The target is a universal stress protein from Actinomadura; the sequence shown may be one domain of it.

Target sequence: MLVHDRDVPAGLRRYAGEAVEVVIGHRGRGGFTELLLGSTGLRLAGHYPGPVIVVRDQTGTTAGEVVVGLDLTEDPEPALDYAFAAAAARGARLRALHAWRPAPLAAKAGVDLQGAARTLLNHLAAVLAPWQDRHPDIEIVRDVVIGHPVDELVESGATADLVVVGSRGRSFPLGSVSHGVIHHARCPVAVVRPYD

Starting binder, a nanobody numbered sequentially from its first residue: QVQLVESGGGLVQTGDSLRLSCAASGRTSGIRTMGWFRQAPGKERELVAAILLRDGRTYYADFAKGRFTISRDNAKNMLYLRMSSLKPEDTAVYYCAAGYSSLVVDEPEDYNYWGQGTQVTVSS

The predicted pose of the binder on its target:
């Protein structure tokens, strides 16, 4: 069931408490892929203890891929649990995307960006190893890029079935990356909360 | 899955030119880099050239600079390597490769998919 942001009655909150996950959408905006998520939808995404999926019109072809955004400084387990389950259910490959920006001074000093990127790829591989062991049939793409996390997740989402992001914390407001991805992504976005 | 199929190898004489082609098919979205590697008998696989798909930036091994040109046709999902002024030491199996990184491009382990290779033999 799709619910308007304005149309989230007390009954929906009651049913959401019984659900494994909550799916919300918005009325379309012709010609633009930008999601205008009202205060009720953002409050639900920030407060519901289970996963919240924001559904929207997709405007491109999909590659049978689930993208998970990882910042590598937070506990990856909730987002990875969800993303791998979603990929398995869809028969999709999983892209684990980490976007980073080297410090401007380090770039000017001729720091070996290729070596830094190789270190991050190795770290990402280590983080993913337990999940790879549990899901041997899922193709995993380890994706480290220089760029802004929102921009890179939105770009990857243009051909993805789903983008998975964390909510940073258990409370509203959402972190800046999850908030930006929800607003700009052109595919469904799952917001996953930390475990207690 | 990504499939890569090379063609255009063969026997040529020193000084000749040759163009290798690589057709990419399958789940190619998200590939950021394609490249050519070569392996001579008894040697390790080494980079010949790489191209970044987003902006077309290229990288060449020292032995290839000035003699070899990597290019691609996005519409046809084709990668090319034009080799000129060929020498006997260019004799090797040439491999097409594709990878998800745009930052690490010079080692075989930086690439996720490989063709079966095409033989190039340069006679004296």
């Amino acid at each position: 069931m799709l619910v308007h942001d304005r149309d989230v009655p007390a009954g929906l909150r009651r049913y959401a408490g019984e659900a494994v996950e909550v799916v919300i959408g918005h009325r379309g905006r012709g010609g633009f892929t930008e999601l205008l998520l009202g205060s009720t939808g953002l409050r639900l995404a920030g407060h519901y203890p289970g996963p919240v999926i924001v559904v929207r019109d997709q405007t491109g072809t999909t590659a049978g891929e689930v993208v998970v955004g990882l910042d590598l400084t937070e506990d990856p387990e909730p987002a990875l649990d969800y993303a791998f389950a979603a990929a398995a259910a869809r028969g999709a490959r999983l892209r684990a995307l980490h976007a980073w920006r080297p410090a401007p001074l380090a770039a000017k000093a001729g720091v070996d960006l290729q070596g830094a990127a190789r270190t991050l790829l190795n770290h990402l591989a280590a983080v993913l190893a337990p999940w790879q062991d549990r899901h041997p049939d899922i193709e995993i793409v380890r994706d480290v890029v220089i760029g802004h996390p929102v921009d890179e997740l939105v770009e990857s989402g243009a051909t993805a079935d789903l983008v998975v992001v964390g909510s940073r914390g258990r409370s509203f407001p959402l972190g800046s990356v999850s908030h930006g991805v929800i607003h700009h992504a052109r595919c469904p976005v799952a917001v996953v909360r930390p475990y207690d | 899955q990504v499939q890569l199929v090379e063609s255009g190898g063969g026997l040529v004489q020193t000084g000749d030119s040759l163009r290798l082609s690589c057709a990419a098919s399958g789940r190619t979205s998200g590939i950021r880099t394609m490249g050519w590697f070569r392996q001579a008998p008894g040697k390790e696989r080494e980079l010949v050239a790489a191209i970044l798909l987003r902006d077309g930036r290229t990288y060449y091994a020292d032995f290839a600079k000035g003699r070899f040109t990597i290019s691609r046709d996005n519409a046809k999902n084709m990668l090319y390597l034009r080799m000129s002024s060929l020498k006997p030491e260019d004799t090797a199996v040439y491999y097409c490769a594709a990878g998800y990184s745009s930052l690490v491009v010079d080692e075989p382990e930086d690439y996720n998919y490989w063709g079966q290779g095409t033989q190039v033999t340069v006679s004296s």

Every structure and every binding outcome described here is computed, not measured.

The first variant combines R27L and E109Y, and may render the binder, relative to the current lead (here the starting binder), less potent at binding the target, by prediction. R27 sits in CDR1, where its side chain hydrogen-bonds to the backbone of the target's A63 and lies against the target's R93, despite the like charge; its own backbone also hydrogen-bonds to R93. E109, in CDR3, has no steady target contact. Neither new side chain is placed with confidence. Leucine cannot replace the arginine's side-chain hydrogen bond, which may contribute to the loss, but the two changes are not separated. The lead is unchanged.

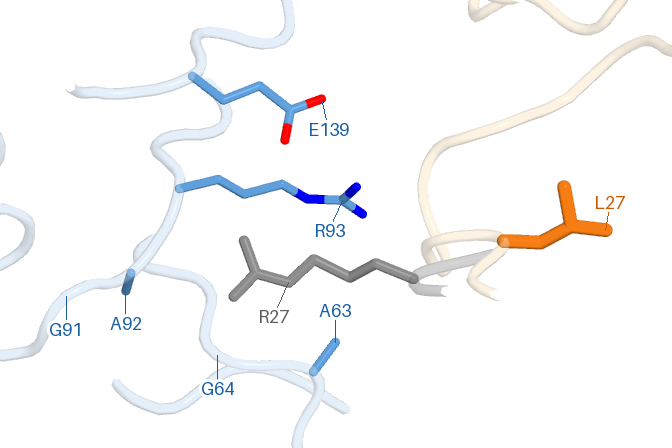
Close-up of R27L, with the old side chain in gray, the new one in orange and target residues A63, G64, G91, A92, R93 and E139 in blue. Only one of the repeated predictions is pictured each time, with dashes for its possible hydrogen bonds; the text goes by what most predictions agree on, which may be fewer bonds.

The G30S, R32D variant probably binds the target far worse, according to the prediction. Both positions are in CDR1. G30 makes only slight contact with the target's R95, whereas R32 forms a salt bridge with the target's D143 and lies against V145, with R95 also nearby. The model gives no reliable position for either replacement. Aspartate reverses the charge at position 32, so a likely reason is that attraction to D143 gives way to repulsion. The part played by G30S remains unknown, and the lead stays as it was.

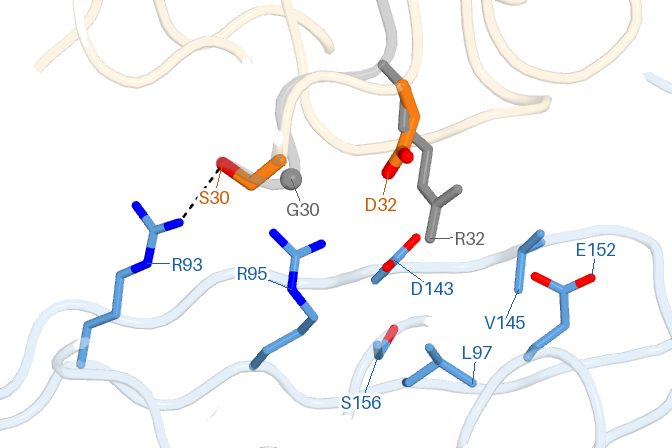
Close-up of R32D and G30S, with target residues R93, R95, L97, D143, V145, E152 and S156.

The next variant carries R32M and V105I. This binder is predicted to bind more weakly than the current lead. R32 is again the arginine that pairs with the target's D143, while V105, in CDR3, only grazes the target's Q114. Neither new side chain has a dependable modelled position. Methionine is long but uncharged, so losing the salt bridge to D143 may explain the result, though V105I could also contribute. Neither change is kept.

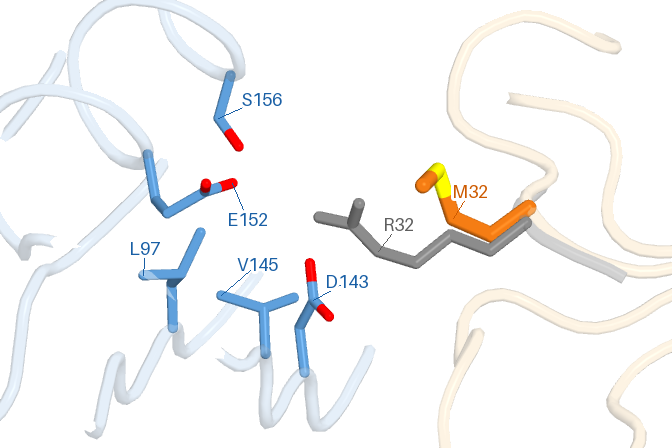
Close-up of R32M, with target residues L97, D143, V145, E152 and S156.

Changing R54D and D110Y together may render the binder far less potent than the current lead, the prediction suggests. In CDR2, R54 forms salt bridges with the target's E152 and E155; in CDR3, D110 forms one with the target's R118. The new residues cannot be placed confidently. Aspartate at 54 would put a negative charge near two glutamates, and tyrosine at 110 has no charge to offer R118, so both ionic links are plausibly lost. Which loss matters more is not resolved. The lead keeps R54 and D110.

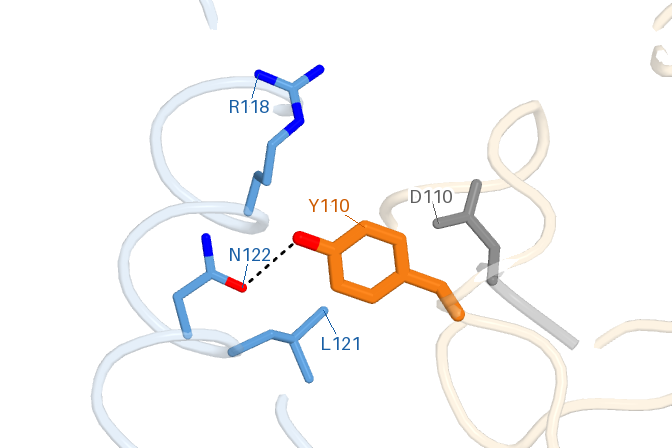
Close-up of D110Y, with target residues R118, L121 and N122.

The D106S variant binds the target about equally, probably, in the model's estimate. D106, in CDR3, hydrogen-bonds to the target's Q114 and forms a salt bridge with R118. The shorter, neutral S106 keeps only light contact with both. D110 also pairs with R118 in the lead, which may be why the loss of D106's charge is tolerated. This change is not carried forward on its own.

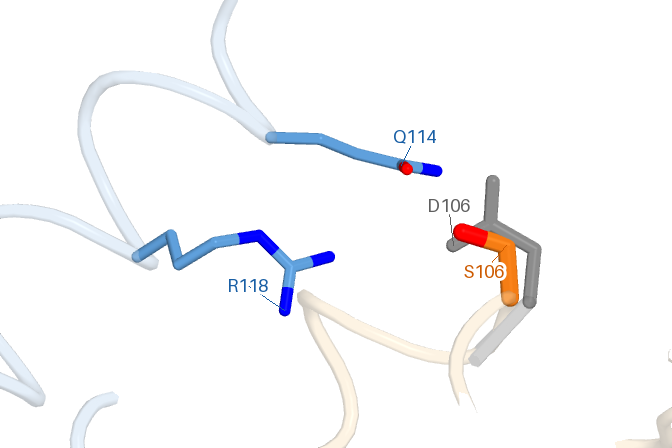
Close-up of D106S, with target residues Q114 and R118.

S101G is tried alone, and this binder is predicted to bind about as strongly as the current lead. S101, in CDR3, touches the target's L121 only lightly; G101 has similarly slight contact with V141 and D143. Elsewhere, the backbones of G30 and Y100 gain hydrogen bonds to the target's R95, and Y100 gains packing against E139, while R27 loses its packing on R93 and R54 its salt bridge with E155. These gains and losses may roughly offset one another. The lead retains S101.

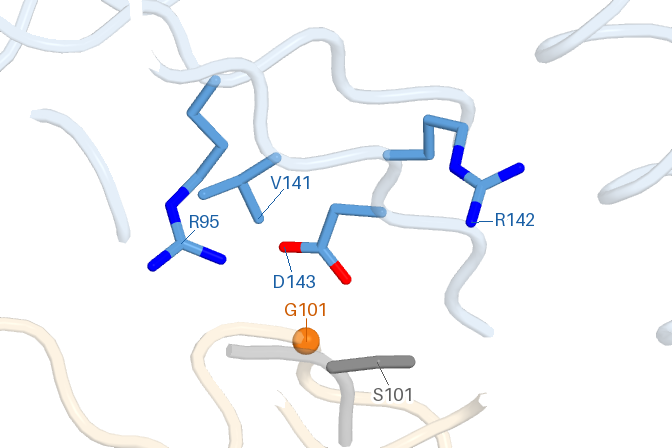
Close-up of S101G, the earlier binder laid onto the new pose, with target residues R95, V141, R142 and D143.

Pairing D106S with E107R may render the binder more potent than the current lead, by prediction. S106 now hydrogen-bonds to the target's R118, replacing the aspartate's salt bridge with R118 and its hydrogen bond to Q114. Next to it in CDR3, E107 barely meets R118, but R107 lies along it. Since D106S alone is roughly neutral on the same background, E107R appears to matter, at least alongside S106. The long arginine side chain may add contact surface, although its charge matches that of R118 and the contacts do not fully account for the gain. Both changes enter the lead.

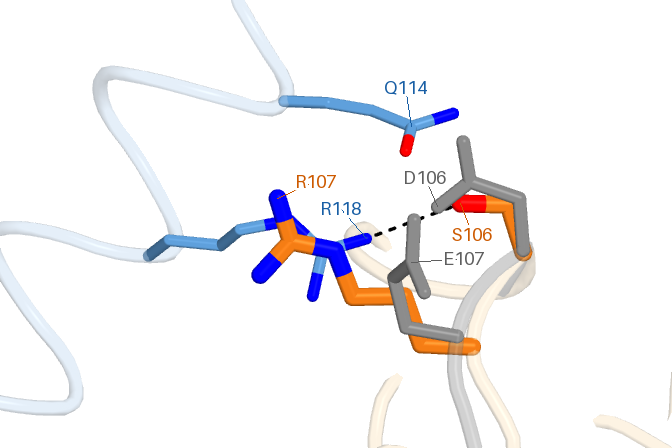
Close-up of D106S and E107R, with target residues Q114 and R118.

The R27Y variant binds the target about equally, probably, as the model sees it. In this lead, R27 hydrogen-bonds to the backbone of the target's A63 and packs against R93. Y27 loses the hydrogen bond but still packs on R93. An aromatic ring can lie against an arginine side chain, which may make up for the lost bond. The lead keeps R27.

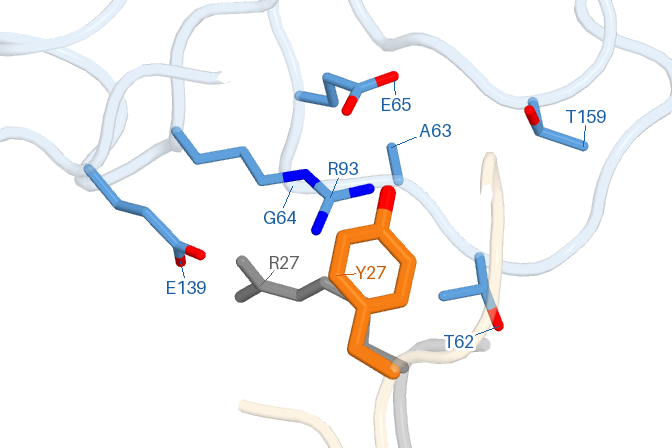
Close-up of R27Y, with target residues T62, A63, G64, E65, R93, E139 and T159.

R107W replaces the arginine recently gained in CDR3, and this binder is predicted to bind more weakly than the current lead. R107 lies along the target's R118; W107 has no well-defined position in the model. Tryptophan is large and aromatic, yet that does not secure a contact here, perhaps because its bulky ring is harder to accommodate than a flexible arginine. R107 stays.

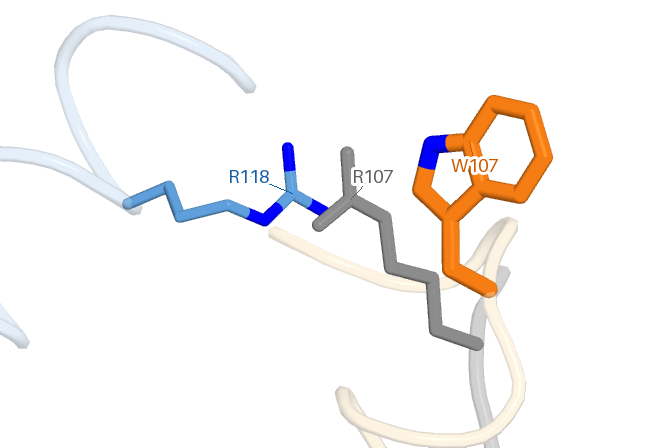
Close-up of R107W, with target residue R118.

R54K may render the binder about as potent as the current lead, on the computed ranking. R54, in CDR2, forms a salt bridge with the target's E152, and K54 forms one with the neighboring E155 instead. Both side chains are long and positively charged, so either can probably satisfy this acidic patch. The lead still has R54.

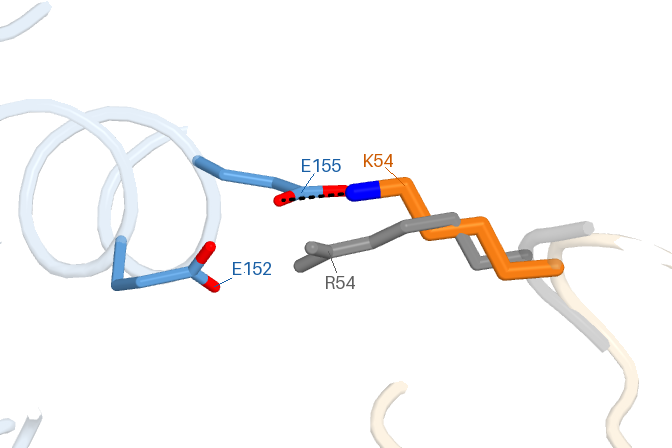
Close-up of R54K, with target residues E152 and E155.

The G30A, D110N variant binds the target far worse, probably, if the prediction holds. G30 has only a glancing contact with the target's R95, while D110 holds a salt bridge with R118. Neither A30 nor N110 is modelled with confidence. Asparagine is close to aspartate in size but lacks its charge, so the lost attraction to R118 is a plausible cause. G30A may contribute too, and the pair does not tell. The lead remains the same.

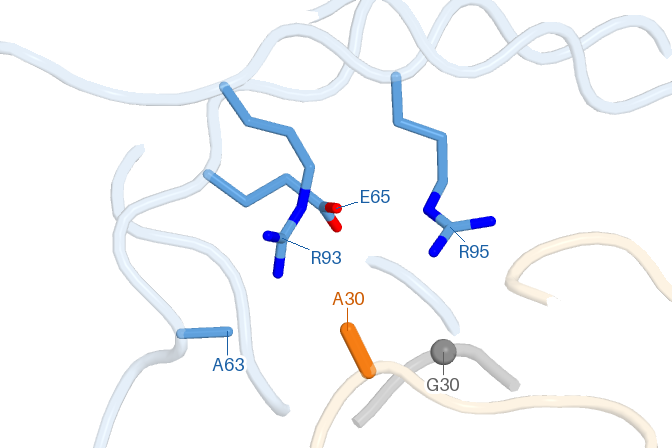
Close-up of G30A, with target residues A63, E65, R93 and R95.

With R27M, the binder is predicted to bind about as strongly as the current lead. M27 has no steady target contact, so the hydrogen bond to A63's backbone and the packing on R93 both disappear. Other contacts rearrange: S29 gains hydrogen bonds to E155 and T159 but loses its backbone bond to R93, R32 gains a salt bridge with E152 as R54 loses its own, and Y100 gives up its hydrogen bond to R93. This redistribution may compensate for the weaker contact at 27. The lead retains the arginine.

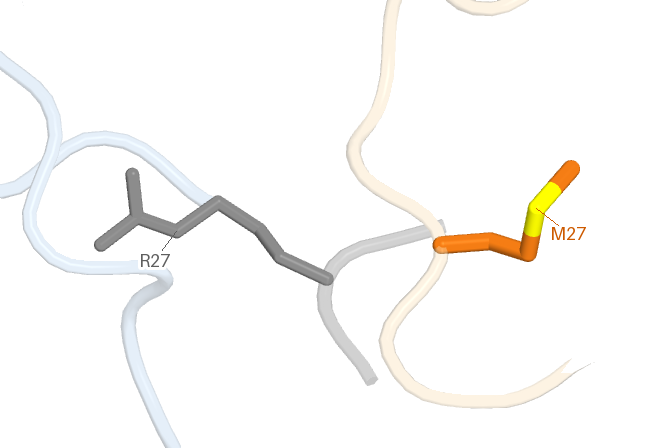
Close-up of R27M, the earlier binder laid onto the new pose, with no target residue close enough to be drawn.

S29W and R107D together may render the binder less potent than the current lead, the model predicts. In CDR1, S29 packs on the target's T159 and hydrogen-bonds through its backbone to R93; W29 keeps both contacts and adds packing on A63. In CDR3, D107 exchanges R107's packing along R118 for a salt bridge with it. R27 loses its packing on R93. The listed contacts do not explain the decline, since both new side chains engage the target, and the changes are not separated. Neither is adopted.

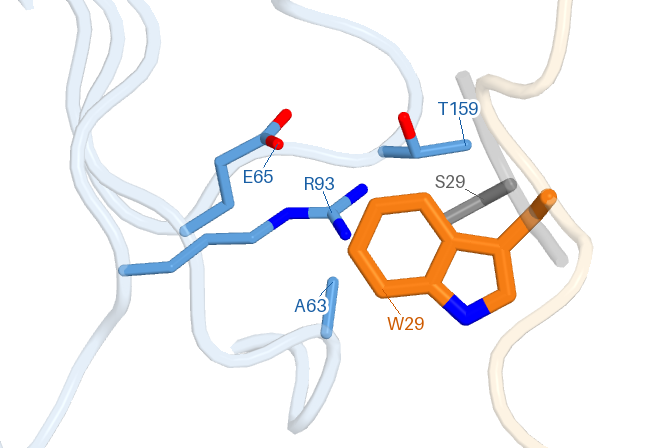
Close-up of S29W, with target residues A63, E65, R93 and T159.

The S29R, D110Y variant binds the target far worse, probably, by the same kind of prediction. S29 again contacts T159 and R93 of the target, and D110 again pairs with R118. Both replacements lack a trustworthy pose. Tyrosine cannot restore the ionic link to R118, and arginine at 29 brings another positive charge close to R93; either may contribute. The lead keeps S29 and D110.

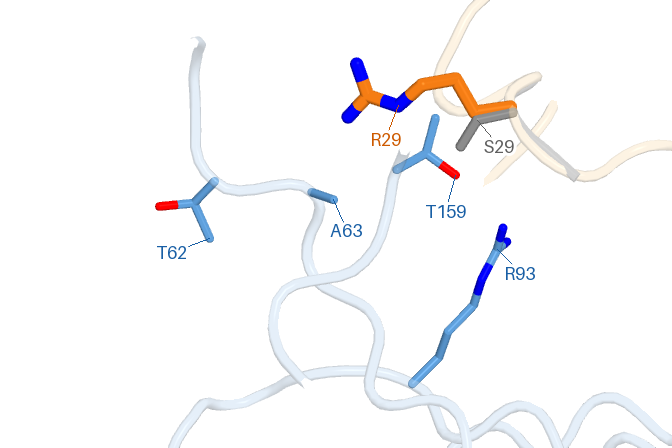
Close-up of S29R, with target residues T62, A63, R93 and T159.

S101Q and L103V are introduced together in CDR3, and this binder is predicted to bind more strongly than the current lead. S101 barely reaches the target's V144, but Q101 packs on L121 and its side chain hydrogen-bonds to the backbone of R142. L103 packs on the target's W100, A117, V144, V145 and I146; the smaller V103 settles on L113, Q114, A117 and I146. R32 also gains a salt bridge with E152. Glutamine's longer polar side chain may explain part of the gain, but the share owed to each change is unknown. Both join the lead.

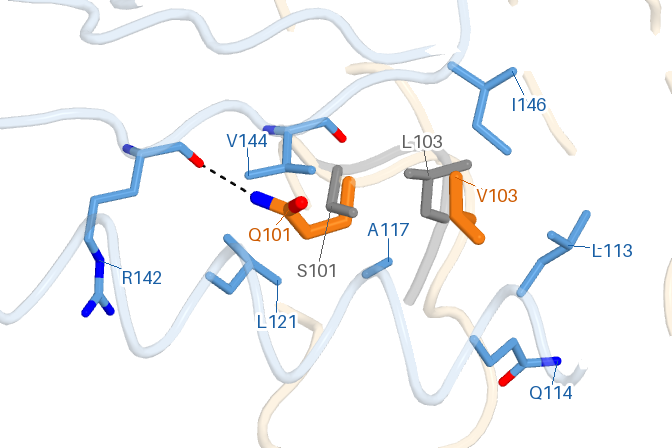
Close-up of L103V and S101Q, with target residues L113, Q114, A117, L121, R142, V144 and I146.

Y100L may render the binder far more potent than the current lead, according to the prediction. Y100, in CDR3, hydrogen-bonds to the target's R93 and packs on R93 and V141. L100 keeps the packing, and its backbone hydrogen-bonds to R95. G30 gains a backbone bond to R95 as well, and R32 now packs on R95 and hydrogen-bonds to S156. In exchange, R27 loses a salt bridge with E139, S29 its backbone bond to R93, and R32 its salt bridge with D143. The smaller, nonpolar leucine may suit the surface at V141 better and allow this rearrangement. The change becomes part of the lead.

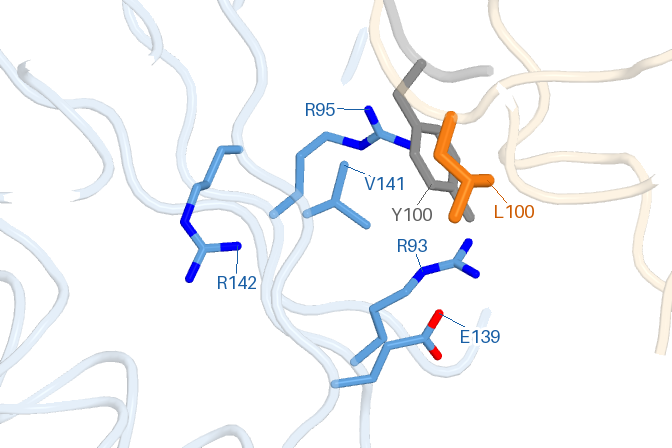
Close-up of Y100L, with target residues R93, R95, E139, V141 and R142.

The best design overall therefore carries Y100L, S101Q, L103V, D106S and E107R, and is predicted to bind far better than the starting binder.

Final binder sequence: QVQLVESGGGLVQTGDSLRLSCAASGRTSGIRTMGWFRQAPGKERELVAAILLRDGRTYYADFAKGRFTISRDNAKNMLYLRMSSLKPEDTAVYYCAAGLQSVVVSRPEDYNYWGQGTQVTVSS

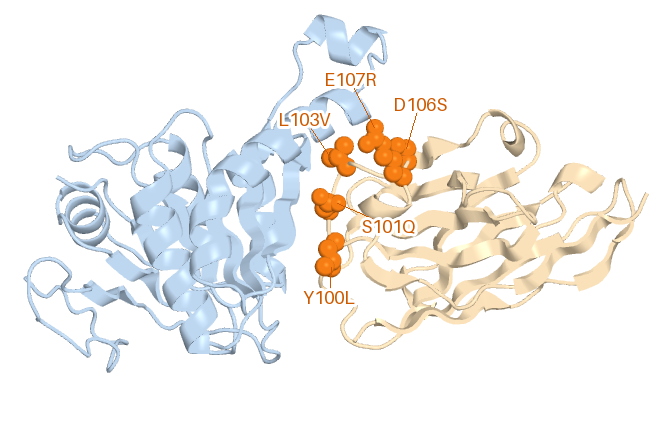
The whole final complex, with the target in pale blue, the binder in pale orange and the side chains that differ from the start as orange spheres.

Taken together, the predictions favor a binder whose CDR3 carries most of the interface. Position 100 favors leucine over tyrosine, against R93 and V141. Positions 103 and 104 call for compact nonpolar side chains: V103 meets A117, V145 and I146, and V104, never varied, meets R118 and L121. Glutamine at 101 reaches R142's backbone; it arrives with L103V, so its own value is uncertain, and glycine there is merely neutral.

Around the target's R118, the predictions favor keeping an acid at 110. Tyrosine and asparagine there appear only in far weaker variants, though always with a second change. Serine is acceptable at 106, and arginine is preferred at 107: tryptophan alone is worse, and aspartate does not help in its one pairing, despite a salt bridge. Opposite charge near R118 is thus useful at some positions but no guarantee of a gain.

Toward the acidic residues D143, E152 and E155, positive side chains look best. Position 54 accepts arginine or lysine, and arginine is the safer choice at 32, where its partners shift between designs. Aspartate at either position is best avoided, although both tests include another change. Position 27 is forgiving, since tyrosine and methionine each match arginine; the loss with leucine comes in a pair. Glycine at 30 and serine at 29 are sensible to keep, as every replacement tried falls in a weaker pair, but none is tested alone.